The target was a TerB family tellurite resistance protein from Cyanophyceae: MDIQRPNAQPLSPDDELQLSKLKATIERAIADGRITSQELQSIKAVMWADGKVMPQELDLIRTLIHEKIAKDELIYEWY

The starting binder was an antibody Fv: VH: EVQLQESGAELMKPGASVKISCKATGYNITFSFTEWIKQRPGHSLEWIGEIYPGLDMTYYNEKVKGKVTFTADASSNTAYMQLSSLTSEDSAVYYCARYDSERSYWGQGTTLTVSS VL: DIELTQSPATLSVTPGDSVSLSCRASQSVSNYLHWYQQKSHESPRLLIKYASTSMSGIPSRFSGSGSGTDFTLSINSVETEDFGVYFCQQSFSFPKTFGGGTKLDIK

The site considered here comprised a largely helical stretch of the target from L40 to K71, the strand residue Y76, and a loop near the N terminus. Residues are numbered sequentially along each chain, not by an antibody convention. All structures and effects on binding were computed by a predictive model, and none was measured.

## Mutant 1

Heavy-chain G54L, in CDR-H2, was combined with light-chain S30G/N31S, in CDR-L1. The starting design had no reliable placement on the target, so the old residues had no assignable contacts. The mutant was predicted to bind far more tightly and became the working design.

Heavy-chain L54 lay against target L40 and Y76, while light-chain G30 grazed target A8 and light-chain S31 made no lasting contact. Leucine plausibly anchored the loop on a hydrophobic patch that glycine could not fill, although the three swaps were not separated.

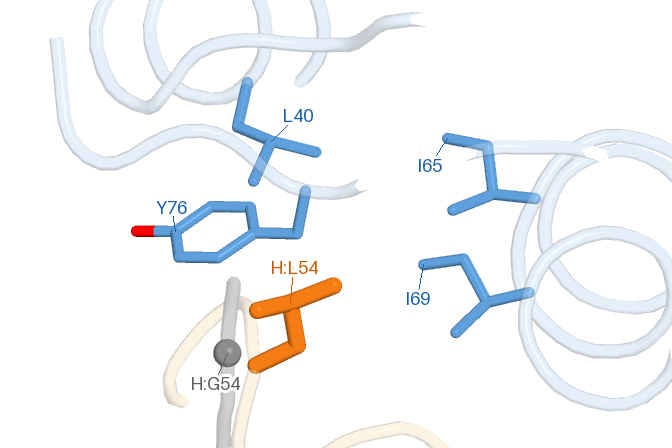
Heavy-chain G54L is shown with the old residue in gray, the new one in orange, and target L40, I65, I69 and Y76 in blue. These views use one predicted model apiece and draw its polar contacts as dashes; the text counts only contacts that most of the models share.

## Mutant 2

Heavy-chain L54Y/S101G replaced that leucine and a CDR-H3 serine with a backbone hydrogen bond to target E67. Predicted engagement with the target faded sharply, and the mutant was set aside. No dependable pose remained. Tyrosine may have been too bulky for the patch, or glycine may have loosened CDR-H3.

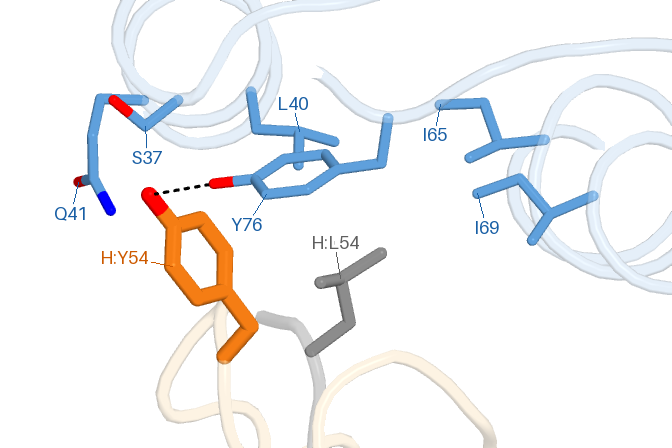
Heavy-chain L54Y is shown with target S37, L40, Q41, I65, I69 and Y76.

## Mutant 3

Heavy-chain Y59D was paired with light-chain F92I. The tyrosine had covered target W48, V53 and L58; the CDR-L3 phenylalanine had touched target L11 and made a backbone hydrogen bond to Q56. As a result of the swaps, computed affinity fell steeply and the complex became uncertain, so neither was kept. A charged aspartate was probably a poor partner for three nonpolar side chains.

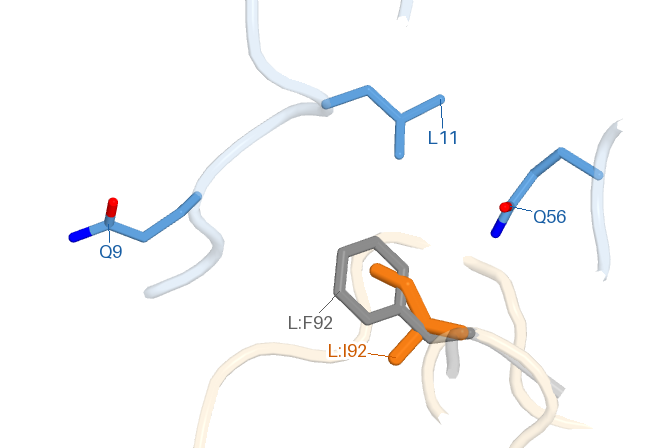
Light-chain F92I is laid onto the earlier pose beside target Q9, L11 and Q56.

## Mutant 4

Light-chain F92L changed the same phenylalanine, alongside heavy-chain F33L in CDR-H1, where the ring had met target L58, I61 and R62. The pair seemed not to matter for predicted binding and was not carried forward.

Heavy-chain L33 lost steady contact, but light-chain L92 kept the backbone bond and touched target P10 as well as L11. Heavy-chain M57 also reached target K44 and W48, and light-chain S91 gained a backbone hydrogen bond to target Q56. Gains and losses may have cancelled.

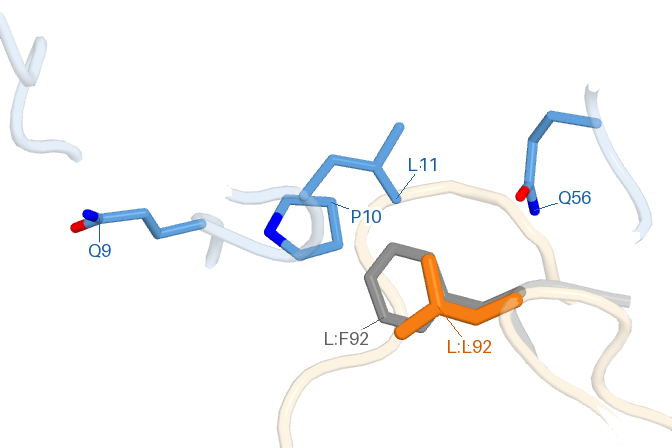
Light-chain F92L is shown with target Q9, P10, L11 and Q56.

## Mutant 5

Heavy-chain F33L/L55G/Y59T replaced two rings bordering target L58, plus a leucine that had touched target L40 and I61 and made a backbone hydrogen bond to K44. This mutant was expected to bind far less tightly than the working design and was dropped. It could not be placed reliably, perhaps because too much hydrophobic surface had been removed at once.

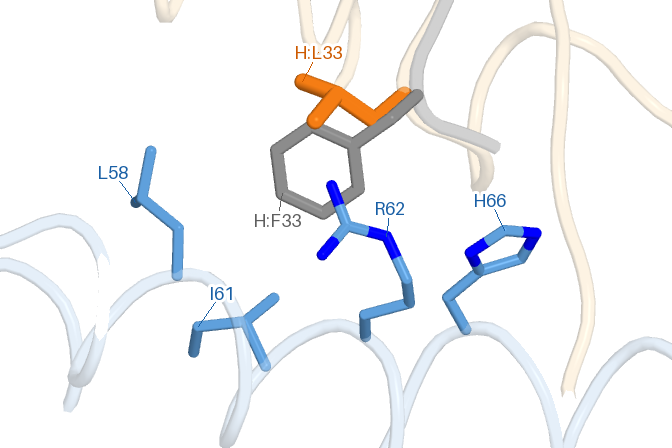
Heavy-chain F33L is laid onto the earlier pose beside target L58, I61, R62 and H66.

## Mutant 6

In heavy-chain S32R/D100E, the old serine had rested against target H66 and hydrogen-bonded to it, while the aspartate had only brushed target E67. Modelled engagement weakened, and the working design stood. Heavy-chain R32 lacked the hydrogen bond and merely skimmed target H66 and A70; heavy-chain E100 skimmed target E67 and A70. The longer side chains apparently offered nothing to replace the serine's close fit.

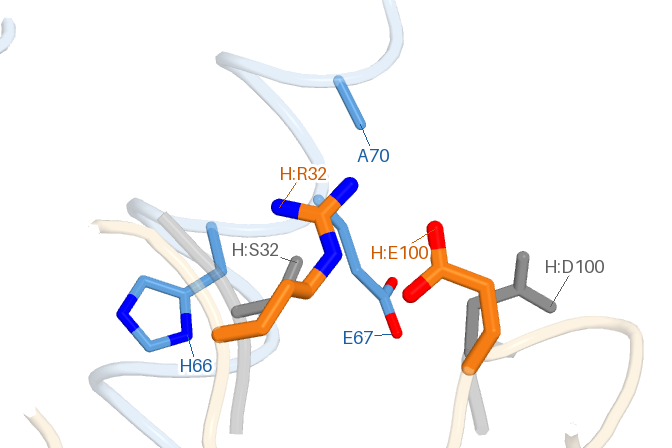
Heavy-chain S32R/D100E is shown with target H66, E67 and A70.

## Mutant 7

Heavy-chain E50R/L54I altered a CDR-H2 glutamate salt-bridged to target R62 and the leucine on target L40 and Y76. With these swaps, predicted affinity decreased greatly, leaving no credible pose, and both were discarded. Setting arginine against arginine probably turned attraction into repulsion, though the branching of isoleucine close to the backbone may also have contributed.

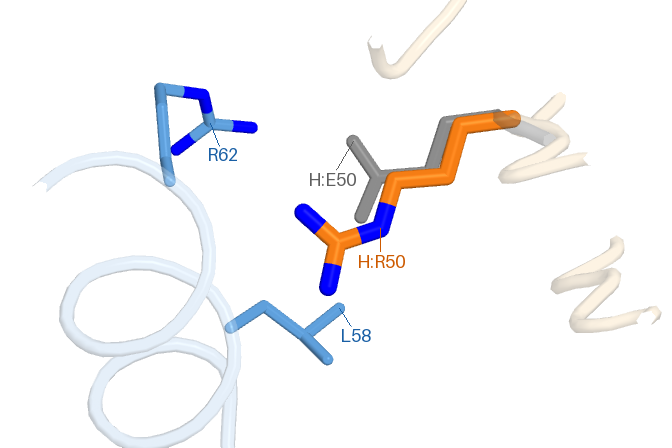
Heavy-chain E50R is laid onto the earlier pose beside target L58 and R62.

## Mutant 8

Heavy-chain S32N/D100I returned to the serine bonded to target H66 and the aspartate near target E67. The swaps seemed to hurt computed binding and were not retained. Asparagine preserved both the packing and the hydrogen bond, while isoleucine lightly touched target H66, E67 and A70. These contacts did not explain the decline, though a hydrophobic residue may have been ill suited to this largely polar spot.

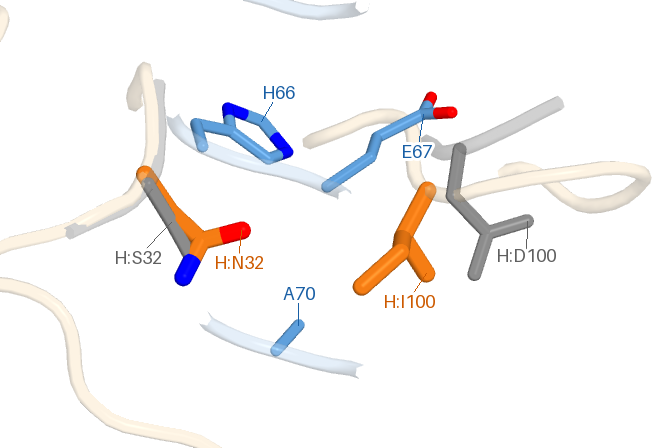
Heavy-chain S32N/D100I is shown with target H66, E67 and A70.

## Mutant 9

Heavy-chain Y59G/D100E exchanged the tyrosine on target W48, V53 and L58 and the aspartate beside target E67. The mutant was predicted to bind less tightly, so the working design was unchanged. Glycine made no stable contact, and glutamate still only grazed target E67. Heavy-chain F31 newly reached target W78, but this apparently did not repay the loss of the tyrosine's packing.

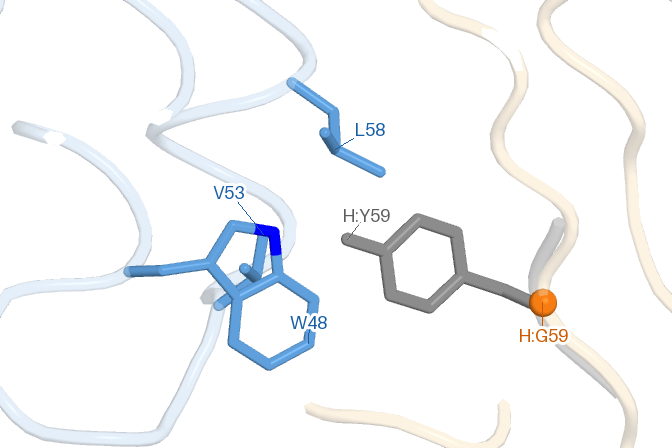
Heavy-chain Y59G is shown with target W48, V53 and L58.

## Mutant 10

Heavy-chain P53A/L54E/D100S changed a proline without steady target contact, the leucine on target L40 and Y76, and the aspartate near target E67. Expected engagement faded severely, and the mutant, lacking a well-defined pose, was rejected. Burying a charge in the hydrophobic patch was a likely cause, although removing proline could also have reshaped CDR-H2.

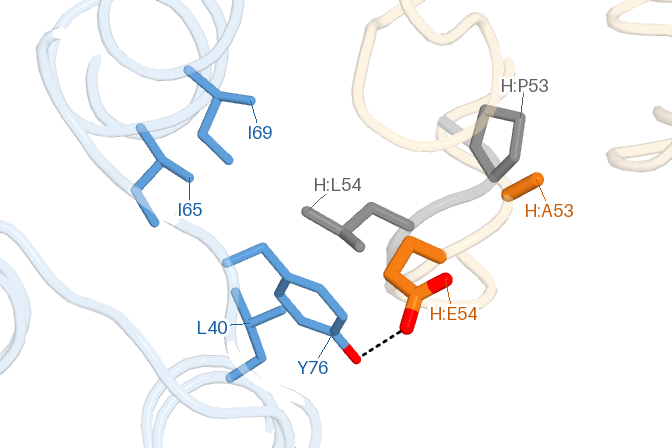
Heavy-chain P53A/L54E is shown with target L40, I65, I69 and Y76.

## Mutant 11

Heavy-chain Y59A/Y99F was joined by light-chain G30E. The first tyrosine had lain on target W48, V53 and L58, the second had brushed target R62 and H66, and the glycine had brushed target A8. As a result of the swaps, modelled affinity dropped sharply, and none was kept. No trustworthy pose survived. Lost packing at heavy-chain position 59 may have contributed, but the glycine mutant had suffered less, suggesting that the other swaps mattered too.

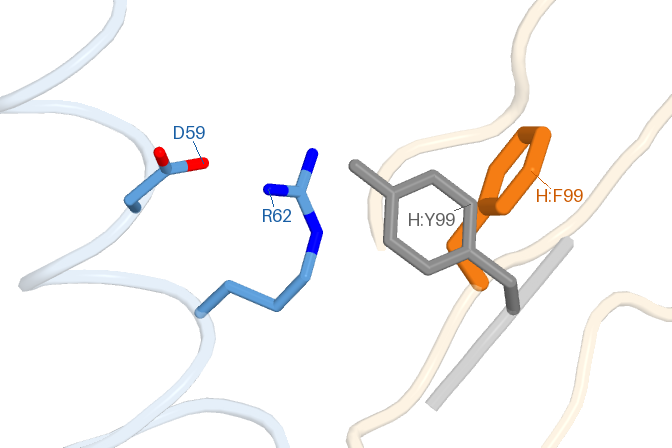
Heavy-chain Y99F is laid onto the earlier pose beside target D59 and R62.

## Mutant 12

Heavy-chain Y99D, at the edge of target R62 and H66, accompanied light-chain F92K/F94Y. The first phenylalanine had contacted target L11 and Q56, and the second target P55 and L58. The combination appeared to harm predicted binding and was set aside.

Heavy-chain D99 just reached target R62. Light-chain K92 kept the backbone bond but left target L11, and light-chain Y94 shifted to target M54 and P55. Heavy-chain E35 lost a salt bridge to target R62, and heavy-chain Y59 lost target L58. Thinner packing and the missing bridge probably both counted.

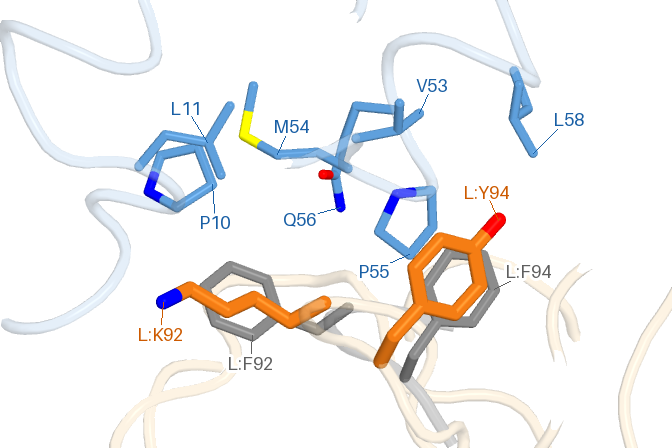
Light-chain F92K/F94Y is shown with target P10, L11, V53, M54, P55, Q56 and L58.

## Mutant 13

Heavy-chain L54R/D100Y replaced the leucine against target L40 and Y76 and the aspartate bordering target E67. The mutant was computed to bind far less tightly, had no reliable pose, and was dropped. Arginine, like glutamate, may have been too polar for the leucine's patch, although the added tyrosine could have shared the blame.

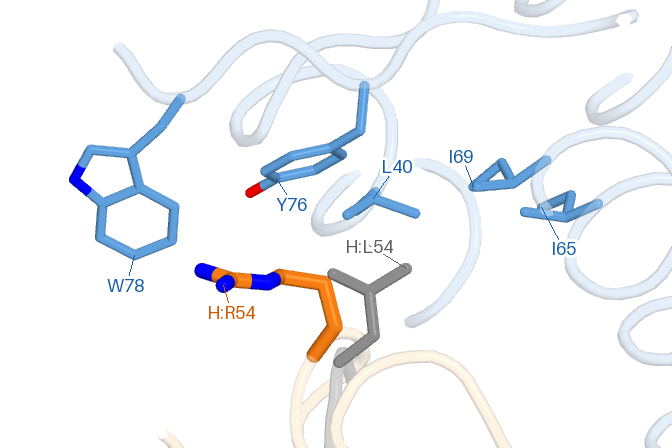
Heavy-chain L54R is shown with target L40, I65, I69, Y76 and W78.

## Mutant 14

Heavy-chain S32H/E50M changed a hydrogen-bond partner of target H66 and a salt-bridge partner of target R62. Predicted engagement diminished, and the working design stayed. Histidine only grazed target H66, and methionine settled on target L58.

Elsewhere, heavy-chain F31 gained a backbone hydrogen bond to target H66, heavy-chain L55 packed against target K44, and light-chain S67 met target N7. These additions seemingly counted for less than the two polar interactions removed.

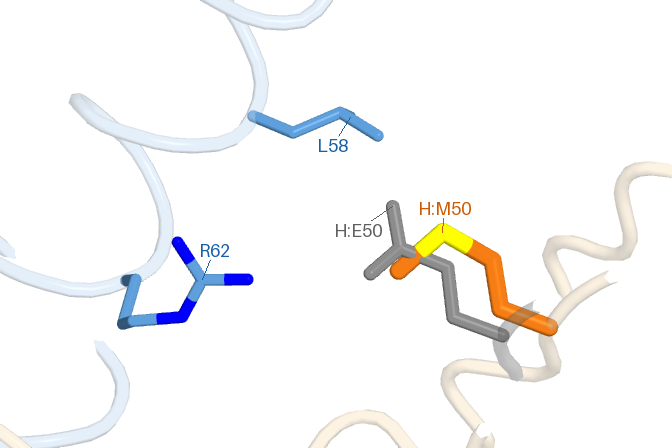
Heavy-chain E50M is shown with target L58 and R62.

## Mutant 15

Heavy-chain T30K/T58S replaced threonines in CDR-H1 and CDR-H2, neither of which had touched the target consistently. With these swaps, predicted affinity increased greatly, and the mutant became the working design.

The lysine only brushed target H66 and Y76, and the serine made no steady contact. Nearby, heavy-chain Y52 traded target I61 for L58, heavy-chain M57 traded target M47 for W48, and heavy-chain L55 gained packing against target K44. Heavy-chain E35 lost its bridge to target R62. Direct contacts did not explain so large a gain; the loops may have settled into a better fit.

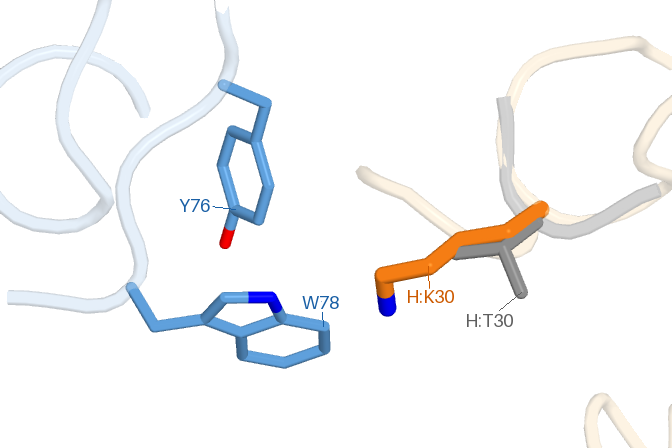
Heavy-chain T30K is shown with target Y76 and W78.

## Mutant 16

Heavy-chain F31L/F33Y changed two CDR-H1 rings, the first lying on target I69 and Y76 and the second on target L58, I61, R62 and H66. The pair seemed to help modelled binding and was carried forward.

Leucine retained both packing partners and added a backbone hydrogen bond to target H66. Tyrosine lay against target R62 and H66 and hydrogen-bonded to the arginine. That arginine also gained a hydrogen bond with heavy-chain Y52 and salt bridges with heavy-chain E35 and E50. This polar network plausibly explained the improvement, though neither swap was tested alone.

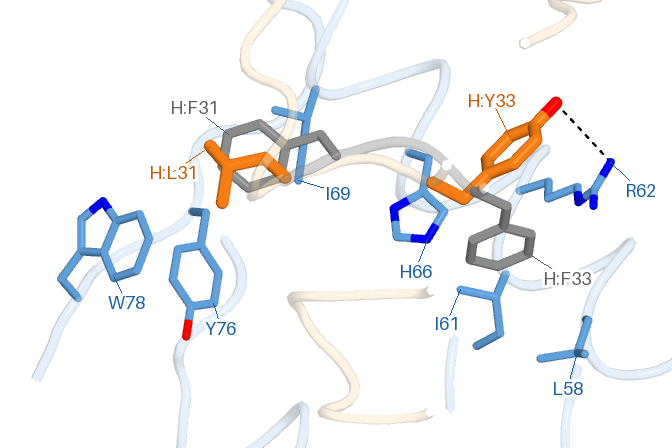
Heavy-chain F31L/F33Y is shown with target L58, I61, R62, H66, I69, Y76 and W78.

## The resulting design

The best design, predicted to bind far better than the start, carried heavy-chain T30K/F31L/F33Y/G54L/T58S and light-chain S30G/N31S: VH: EVQLQESGAELMKPGASVKISCKATGYNIKLSYTEWIKQRPGHSLEWIGEIYPLLDMSYYNEKVKGKVTFTADASSNTAYMQLSSLTSEDSAVYYCARYDSERSYWGQGTTLTVSS VL: DIELTQSPATLSVTPGDSVSLSCRASQSVGSYLHWYQQKSHESPRLLIKYASTSMSGIPSRFSGSGSGTDFTLSINSVETEDFGVYFCQQSFSFPKTFGGGTKLDIK

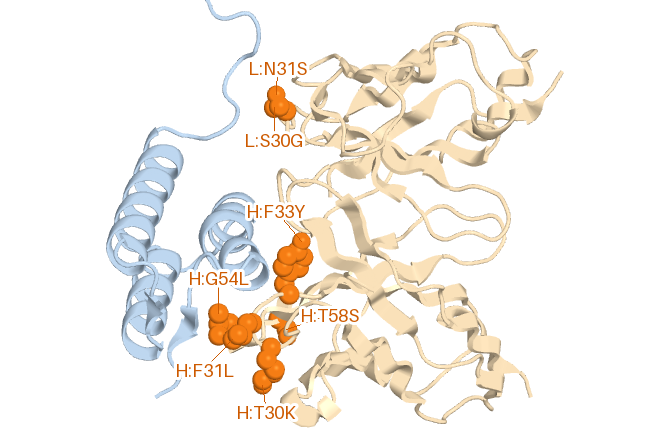
The whole complex is shown with the target in pale blue, the binder in pale orange, and side chains that differ from the start as orange spheres.

The predictions favored a polar center flanked by hydrophobic packing. At the center, target R62 was met by acids at heavy-chain positions 35 and 50 and tyrosines at 33 and 52. On one flank, leucines at heavy-chain positions 31, 54 and 55 covered target L40, I61, I69 and Y76. On the other, heavy-chain M57 and Y59 and light-chain F94 covered target M47, W48, V53, P55 and L58. Light-chain position 92 suited phenylalanine or leucine against target P10 and L11, with a backbone bond to Q56. Further hydrogen bonds joined heavy-chain S101 to target E67, and light-chain Y50 and S67 to target D59 and N7, respectively.

Because swaps always came in groups, the cautions remained inferences. In the heavy chain, the predictions disfavored removing the acid at 50, replacing leucine at 54, shrinking tyrosine at 59, or enlarging serine at 32. They also favored keeping the heavy-chain K30/S58 pair despite its scant contact, and heavy-chain D100 despite its like charge beside target E67.